Designing an antibody Fv against MraZ

A surface that mixes acidic and basic side chains with a small hydrophobic patch poses a problem of placement. A binder must cover the nonpolar atoms while offering a partner to each charge it takes out of water. Here that surface belonged to the transcriptional regulator MraZ of Deinococcus radiodurans.

Target sequence: MPFGEYPYTIDDKGRVVMPPAFREFVEDGLILTRGMEGCLYAFPLPGWKRVEEQLEGLPLTDAGSRAFVRFFYSGASKARLDNQSRVSIPQTLRAFAGLDSDVIVAGAPGRLEFWNPQRWEAAIAAVQAEPPQPDLLANFVA

Starting Fv: VH: QITLKESGPTLVKPTQTLTLTCTVSGFSLGLKSIHWIRQPPGKALEWLGVIYTSGDTNYNAAFMSRLTITKDNSKNQVVLTMNNMDPVDTATYYCARNDGSRSGFLYWGQGTLVTVSS VL: DIQMTQSPSSLSASVGDRVTITCKASQDIENWLAWYQQKPGKAPKLLIYDATNRHTGVPDRFSGSGYGTDFTFTISSLQPEDIATYFCQQDYGLRDTFGQGTKLEIK

Structure prediction before any mutation:
């Protein structure tokens, strides 16, 4: 399970060094796509297979489901680490996530996330200002 | 030195189950995925499936109802099981590995010909 | 699944000729394309990876080009030992697919 957050830089060709802690997690390759909060999600290939199965199960008659599938699936791009353990992020995804020179690479359950640092700070601050509902946390065991 | 070697029966009767073992050396199955590919005589290569480092699998849709790939990391073995064999399944079966950082399969086993006949 | 259409299916040429084989993918696969040489009774041998890069030890008469959907494999000056079947393969999708192959013969 990937843990932690790591500040890195993105080069002029859109490449980011993968933190050593995350390299095994994506050894077989990864799928990059748009994240829900203006970040990027990265799934290892086995994890993406499970996501695809869930997306295929959504009702086609529901407009919200079709919009979500377009958002998530149409933005997806397969990637892999190069010989220097860097991942190349497509320009369209960099523009979506506001990735310019600095990037936060963060672990999450079943995925990695790539964040603009200012957006990352805002996301963390938003949780501190408005914590999850108590009933959501009732079964949480740290 | 990275090696892969297929082993198992070379003759199988129709309806029987084929079990092939890929034995690997020079790397860890915890760090690399293994693919199975077959080639009917004189025909194109057919990708059968992959077992990822996690142990999850993905299969060719045409075979997924009768194909199972498993592994034992401690034994350096990947096992292909294919049920209900038919003469059209006669082929050379390969296990293969890519390098992860580039396209294609750099490392192949020598292959084993499996003939399905009465 | 991503289909790979390879042409021609067979080709006959003389030593010294320039040989060209093409593959077309049914969708954009970027550069996730490999070329193989296969001699009878042998496993495929990887020649070109990432559409354009020769694998270590592959003679420089072998080359690849293309990006997206249209790919070309070239032998700049055919040698007698190049008699083989050549295949392309994509691994952009979650399920790999191969071209049907090109059987190359020397006159």
């Amino acid at each position: 399970m990937p843990f932690g957050e790591y500040p890195y830089t993105i080069d002029d060709k859109g490449r980011v060094v993968m933190p050593p802690a995350f390299r095994e997690f994506v050894e077989d390759g990864l799928i990059l796509t748009r994240g829900m909060e203006g970040c990027l999600y990265a799934f290892p290939l086995p994890g993406w297979k499970r996501v695809e199965e869930q997306l295929e199960g959504l009702p086609l008659t529901d407009a919200g489901s079709r919009a979500f599938v377009r958002f998530f699936y149409s933005g997806a791009s397969k990637a892999r680490l190069d010989n220097q353990s860097r991942v190349s992020i497509p320009q369209t995804l960099r523009a979506f996530a506001g990735l310019d020179s600095d990037v936060i690479v963060a672990g999450a359950p079943g995925r990695l996330e790539f964040w603009n640092p200012q957006r990352w700070e805002a996301a963390i601050a938003a949780v501190q200002a408005e914590p999850p509902q108590p009933d959501l946390l009732a079964n949480f065991v740290a | 030195q990275i090696t892969l070697k297929e082993s198992g029966p070379t003759l199988v009767k129709p309806t029987q189950t084929l079990t092939l073992t890929c034995t690997v050396s020079g790397f860890s199955l915890g760090l690399k995925s293994i693919h199975w590919i077959r080639q009917p005589p004189g025909k194109a290569l057919e990708w059968l499936g992959v077992i990822y480092t996690s142990g999850d699998t993905n299969y060719n849709a045409a075979f997924m109802s009768r194909l199972t790939i498993t592994k034992d990391n401690s034994k350096n073995q990947v096992v292909l099981t294919m049920n209900n064999m038919d003469p059209v399944d006669t082929a050379t079966y390969y296990c293969a590995r890519n390098d992860g950082s580039r396209s294609g399969f750099l490392y192949w086993g020598q292959g084993t010909l499996v003939t399905v006949s009465s | 699944d991503i289909q790979m259409t390879q042409s021609p299916s067979s080709l006959s040429a003389s030593v010294g000729d320039r040989v060209t084989i093409t593959c077309k993918a049914s969708q954009d696969i970027e550069n996730w394309l490999a070329w193989y040489q296969q001699k009878p009774g042998k496993a495929p041998k990887l020649l070109i990876y990432d559409a354009t890069n020769r694998h270590t030890g592959v003679p420089d008469r072998f080359s690849g080009s293309g990006y997206g959907t249209d790919f070309t494999f070239t032998i700049s000056s055919l040698q007698p030992e190049d008699i083989a079947t050549y295949f392309c393969q994509q691994d952009y999708g979650l399920r790999d697919t191969f071209g049907q192959g090109t059987k190359l013969e020397i006159k």

Every complex was modelled, so structures and outcomes alike are predictions rather than measurements. H: and L: mark the binder's heavy and light chains, each numbered sequentially, and unprefixed residues belong to the target. At the start, the heavy loops reached E27, D28, the region around P46 and the loop from R80 to N83, while the light loops lay mainly along S77 to R80. Each step mutated the incumbent, the best design so far, and its mutations were carried forward only if the variant ranked higher.

1. H:Y52→K with L:D50→E ranked far lower than the start. The tyrosine, in CDR-H2, had rested against D28, L45 and P46, and the CDR-L2 aspartate had formed a salt bridge with R80. The variant could not be placed reliably. Lysine lacks a broad ring face and glutamate holds its charge farther out, so either mutation could have spoiled the fit.

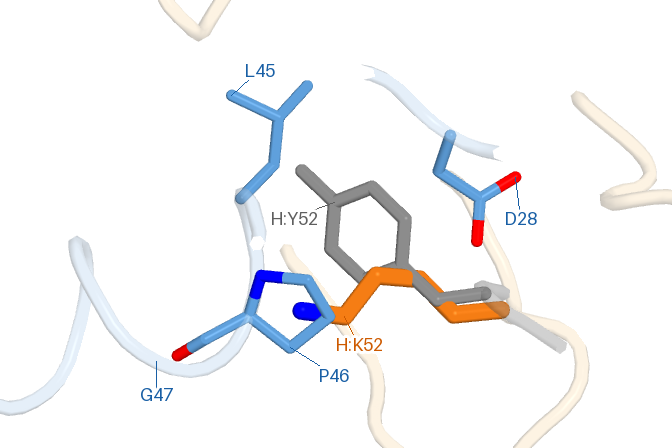
H:Y52→K laid onto the earlier pose near D28, L45, P46 and G47, with the old side chain gray, the new one orange and target residues blue. In every panel, a dashed line is a polar contact in that particular model; a bond that most other predictions lack is treated as absent in the text.

2. After H:T53→M and H:T57→D, both in CDR-H2, predicted binding was greatly reduced. H:T53 had hydrogen-bonded to D28 through backbone and side chain, while H:T57 had held K49 through its backbone. No dependable pose emerged. Trading a small hydroxyl donor for methionine was a plausible cause, though the added acid may have contributed.

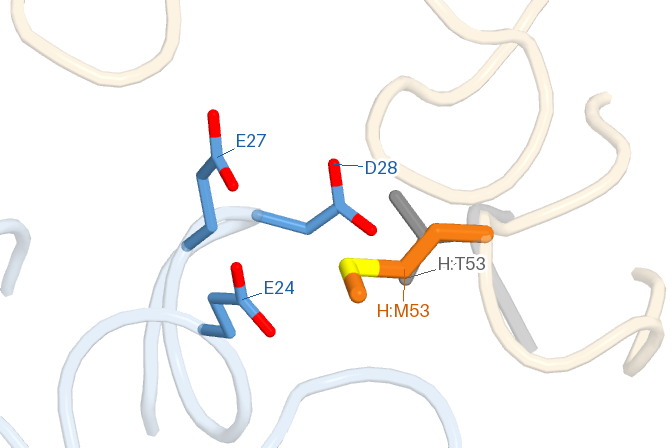
H:T53→M beside target E24, E27 and D28.

3. H:L29→R and H:S33→Q, in CDR-H1, strengthened the modelled interaction and gave a new incumbent. Glutamine kept the serine's hydrogen bond to D28 and also reached that residue's backbone, whereas neither H:L29 nor H:R29 engaged the target steadily. Nearby, H:T53 gained contact with E27, and H:S54 with D28 and P46. These gains perhaps outweighed the lost H:K32 salt bridge to E27 and lost packing at L45 and K49.

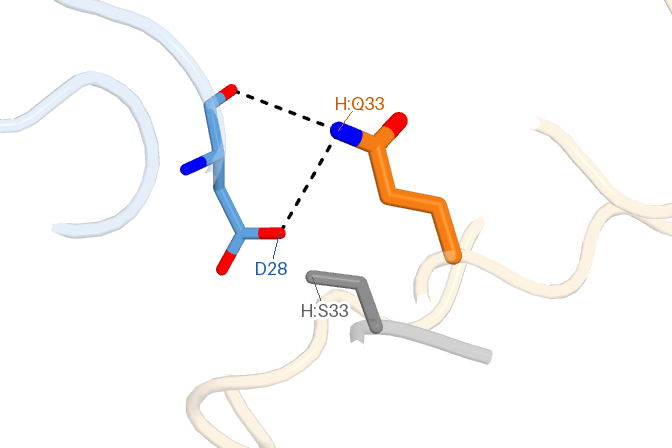
H:S33→Q beside target D28.

4. With H:S101→N and H:R102→D in CDR-H3, the modelled interface deteriorated. The serine's hydrogen bond to N83 gave way to asparagine packing against D82. The arginine had only grazed R80 and N83, but replacing it with an acid near the loop bearing D82 may have been electrostatically unfavorable.

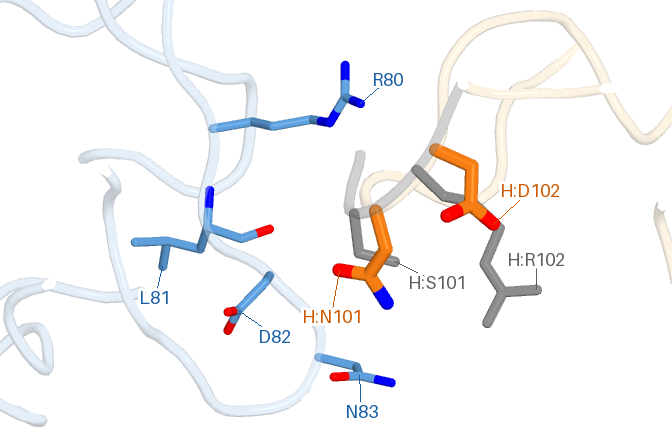
H:S101→N and H:R102→D near target R80, L81, D82 and N83.

5. Pairing H:S103→Y with L:W32→D made the modelled interaction much weaker. The CDR-L1 tryptophan had lain across K78, A79 and R80, while the CDR-H3 serine had scarcely reached R80. An indole can cover the aliphatic stems of basic residues as aspartate cannot. That loss was a likely cause, but with the new pose uncertain, crowding by tyrosine remained possible.

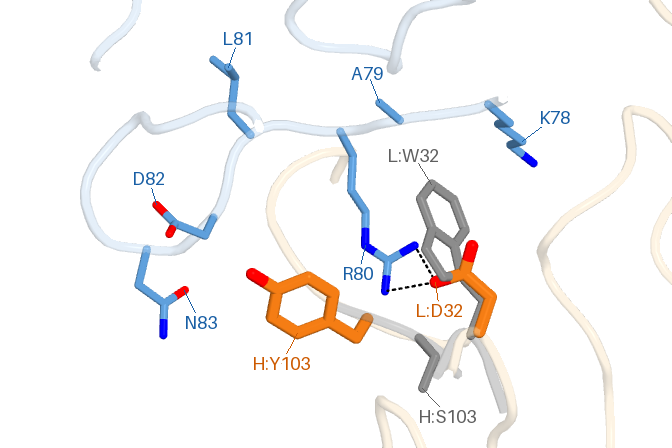
L:W32→D and H:S103→Y along the target stretch from K78 to N83.

6. H:D56→Y and L:D50→S sharply reduced predicted binding. In CDR-H2, H:D56 had touched P46 and paired with R50, while L:D50 had paired with R80. Both arginines were thus deprived of an acidic partner, which may explain why the model found no convincing arrangement.

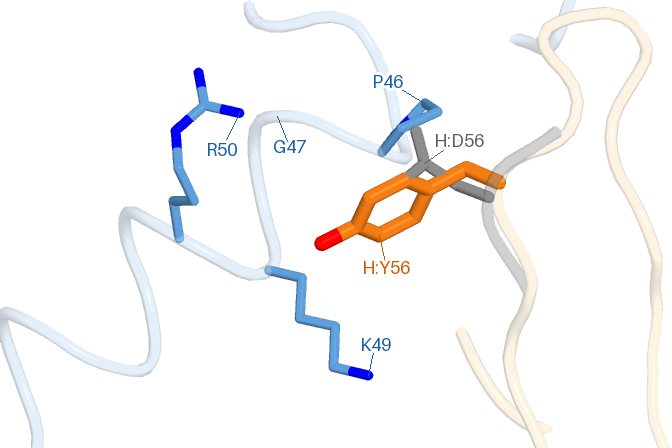
H:D56→Y near target P46, G47, K49 and R50.

7. The combination of H:G30→R, H:Q33→A and H:S101→Y ranked higher and became the incumbent. Where glycine had made no lasting contact, arginine formed salt bridges with E24 and E27. Tyrosine exchanged the serine's hydrogen bond for packing against D82 and N83, and its backbone bonded to R80. Alanine surrendered the glutamine's bonds to D28, while packing at L45 and K49 returned elsewhere. Charge pairing and broader coverage probably paid for the losses, although no mutation was tested alone.

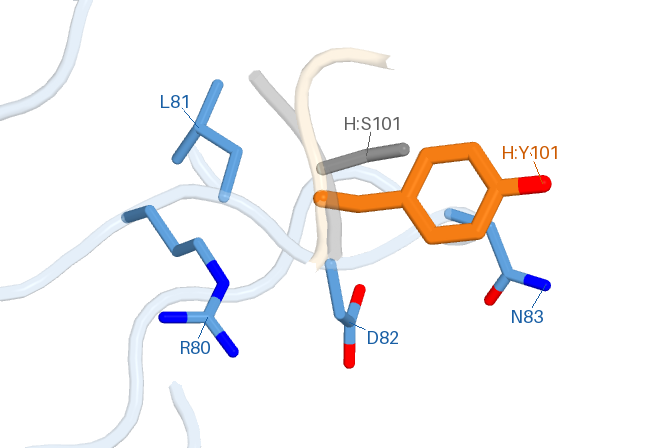
H:S101→Y beside target R80, L81, D82 and N83.

8. H:Y52→F with L:N31→H weakened the modelled interaction. Phenylalanine still met D28 and P46 but no longer L45, and the CDR-L1 position had no stable contact in either form. Around R80 the partners shifted, with L:D91 taking over the salt bridge from L:D50. The tyrosine hydroxyl may have helped to seat the ring, though an indirect effect of histidine could not be excluded.

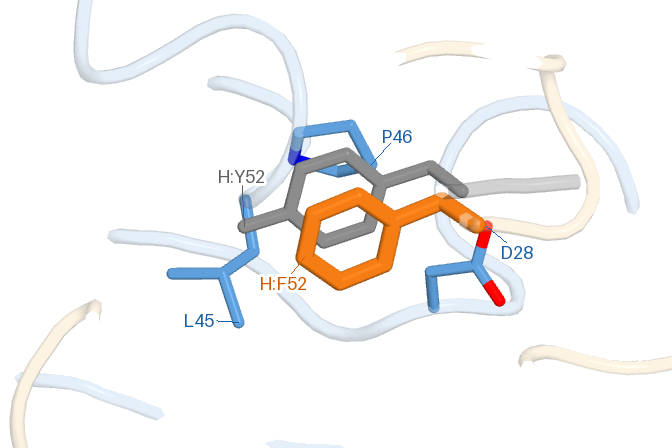
H:Y52→F against target D28, L45 and P46.

9. Predicted binding was reduced by H:N98→D and H:D99→G. Neither CDR-H3 position held the target before or after, so their own contacts offered no explanation. H:N58 and L:L94 both slipped off K49, possibly because a more flexible loop altered how the Fv sat.

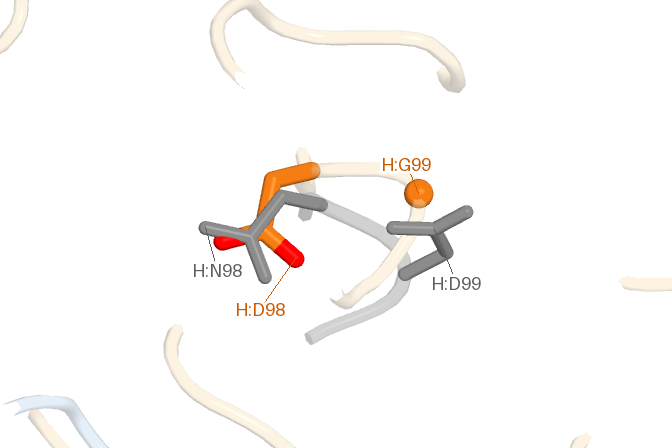
H:N98→D and H:D99→G, with no target residue close enough to be drawn.

10. H:S54→N and H:D56→I left predicted binding essentially unchanged, and the incumbent stayed. Asparagine, like serine, only brushed D28 and P46. Isoleucine preserved the packing against P46 but gave up the salt bridge to R50. That bridge therefore seemed dispensable, at least with this pair of replacements.

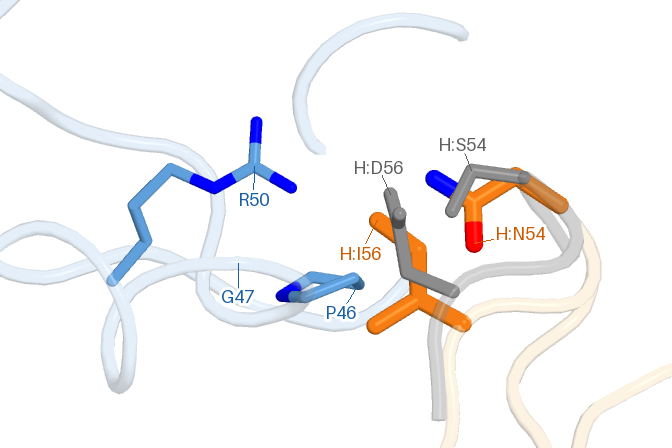
H:D56→I and H:S54→N near target P46, G47 and R50.

11. With H:R30→A and H:T53→G, the modelled interface deteriorated severely. Alanine lost the salt bridges to E24 and E27. Glycine retained the backbone hydrogen bond to D28, but neither the threonine's side-chain bond nor its packing against E27. Loosening the hold on one acidic cluster from both CDR-H1 and CDR-H2 probably accounted for the size of the drop.

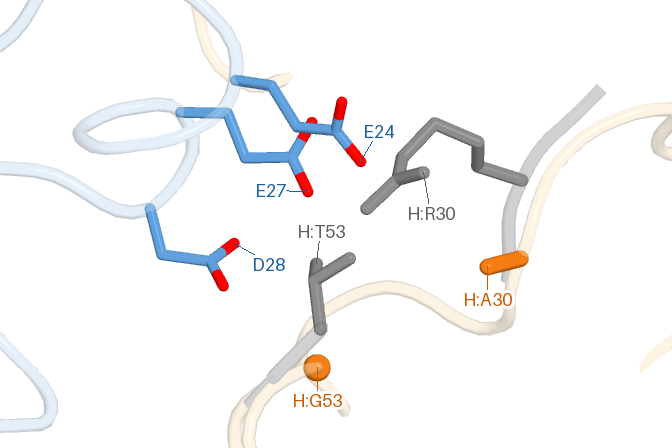
H:T53→G and H:R30→A beside target E24, E27 and D28.

12. The variant carrying H:Y101→F and L:L94→D ranked lower. Phenylalanine stayed against D82 and N83, although the backbone bond to R80 disappeared. In CDR-L3, leucine had contacted L45 and K49, whereas aspartate found no steady partner. A carboxylate is a poor cover for nonpolar surface, but the cost may have been shared between the mutations.

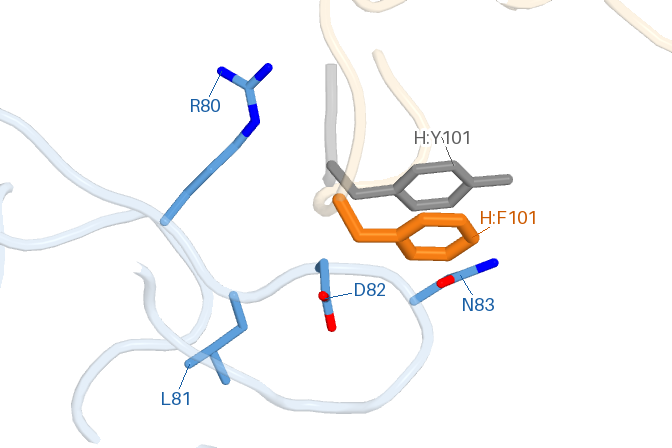
H:Y101→F beside target R80, L81, D82 and N83.

13. The modelled interaction grew weaker with H:R30→G and L:Y92→F. Restoring glycine removed the salt bridges to E24 and E27, and the CDR-L3 ring, previously settled against K78, now hardly met it. New contacts between H:A33 and D28 evidently did not compensate. Like step 11, this suggested a contribution from H:R30 without isolating it.

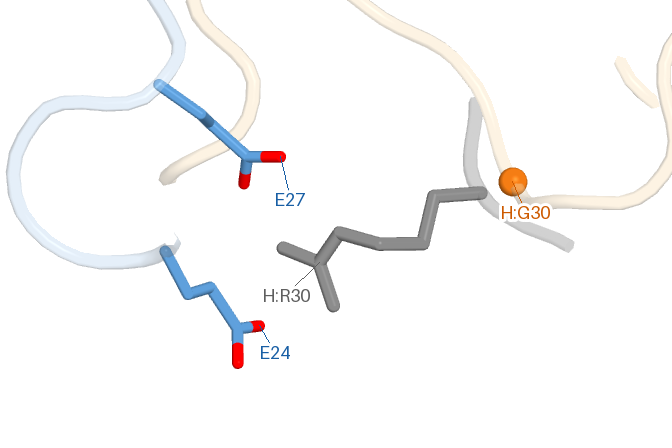
H:R30→G near target E24 and E27.

14. H:D56→N together with L:D50→T ranked far lower. Neutral residues replaced the acids that had paired with R50 and R80, and no trustworthy pose was obtained. Because the charge of H:D56 had been expendable in step 10, suspicion fell mainly on the loss of L:D50.

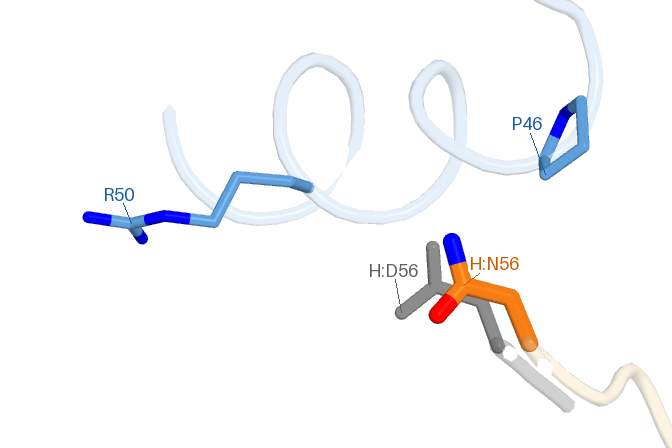
H:D56→N near target P46 and R50.

15. Under H:R30→F and H:Y52→T, predicted binding fell steeply. Phenylalanine could not supply the arginine's charge to E24 and E27, and threonine was probably too small to span D28, L45 and P46 as tyrosine had. This reading rested on the old contacts, since the variant's placement was unresolved.

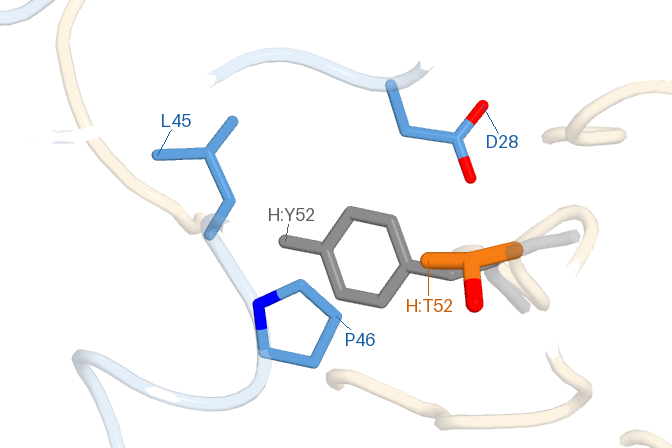
H:Y52→T near target D28, L45 and P46.

16. H:K32→R and H:G100→D improved the modelled interface, and both were kept. In the incumbent, the CDR-H1 lysine had formed a salt bridge with E27. Arginine instead paired with D28 while lying against E27 and hydrogen-bonding to its backbone, and H:R30 gained packing against E27. The CDR-H3 aspartate only skimmed L81, much as glycine had skimmed R80 and L81. The broad, donor-rich guanidinium group was thus the likelier source of the gain, though it was not tested separately.

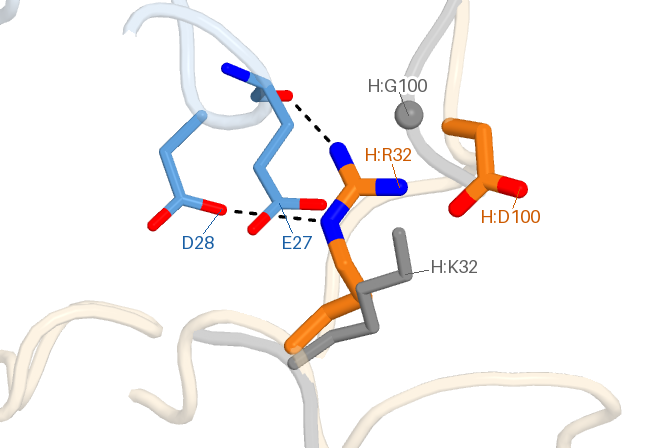
H:K32→R and H:G100→D, shown with target E27 and D28.

The design from step 16 was the best overall, ranking far higher than the start and with a confidently predicted interface. Relative to the start it carried H:L29→R, H:G30→R, H:K32→R, H:S33→A, H:G100→D and H:S101→Y, with the light chain unchanged.

Final Fv: VH: QITLKESGPTLVKPTQTLTLTCTVSGFSRRLRAIHWIRQPPGKALEWLGVIYTSGDTNYNAAFMSRLTITKDNSKNQVVLTMNNMDPVDTATYYCARNDDYRSGFLYWGQGTLVTVSS VL: DIQMTQSPSSLSASVGDRVTITCKASQDIENWLAWYQQKPGKAPKLLIYDATNRHTGVPDRFSGSGYGTDFTFTISSLQPEDIATYFCQQDYGLRDTFGQGTKLEIK

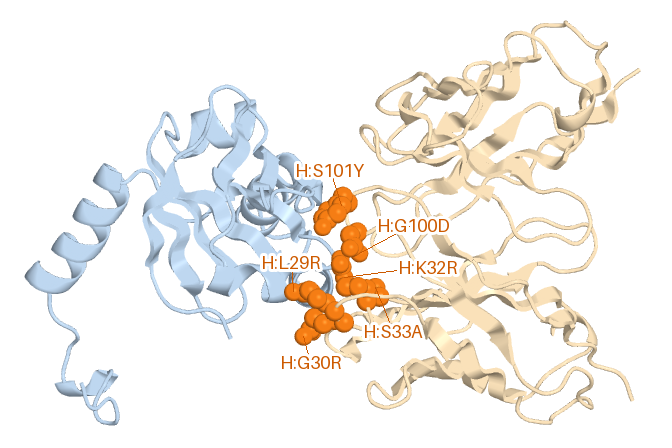
The whole final complex, with the target pale blue, the binder pale orange and side chains that differ from the start as orange spheres.

For the acidic cluster of E24, E27 and D28, the predictions favored arginines at H:30 and H:32, supported by a small hydroxyl donor at H:53. On the basic side they favored aspartate at L:50 facing R80, while L:D91 paired with K78 in the final model. Aromatic rings supplied the broad packing: H:Y52 across D28, L45 and P46, H:Y101 against D82 and N83, and L:W32 along K78 to R80. The aliphatic L:L94 covered L45, W48 and K49.

Since mutations always came in groups, these preferences remain inferences. H:54 and H:56 tolerated one pair of substitutions, but the predictions argued against shrinking the rings or removing their hydroxyls, putting charges at H:52, L:32 or L:94, stripping the charge from H:30, or replacing L:D50, even with glutamate.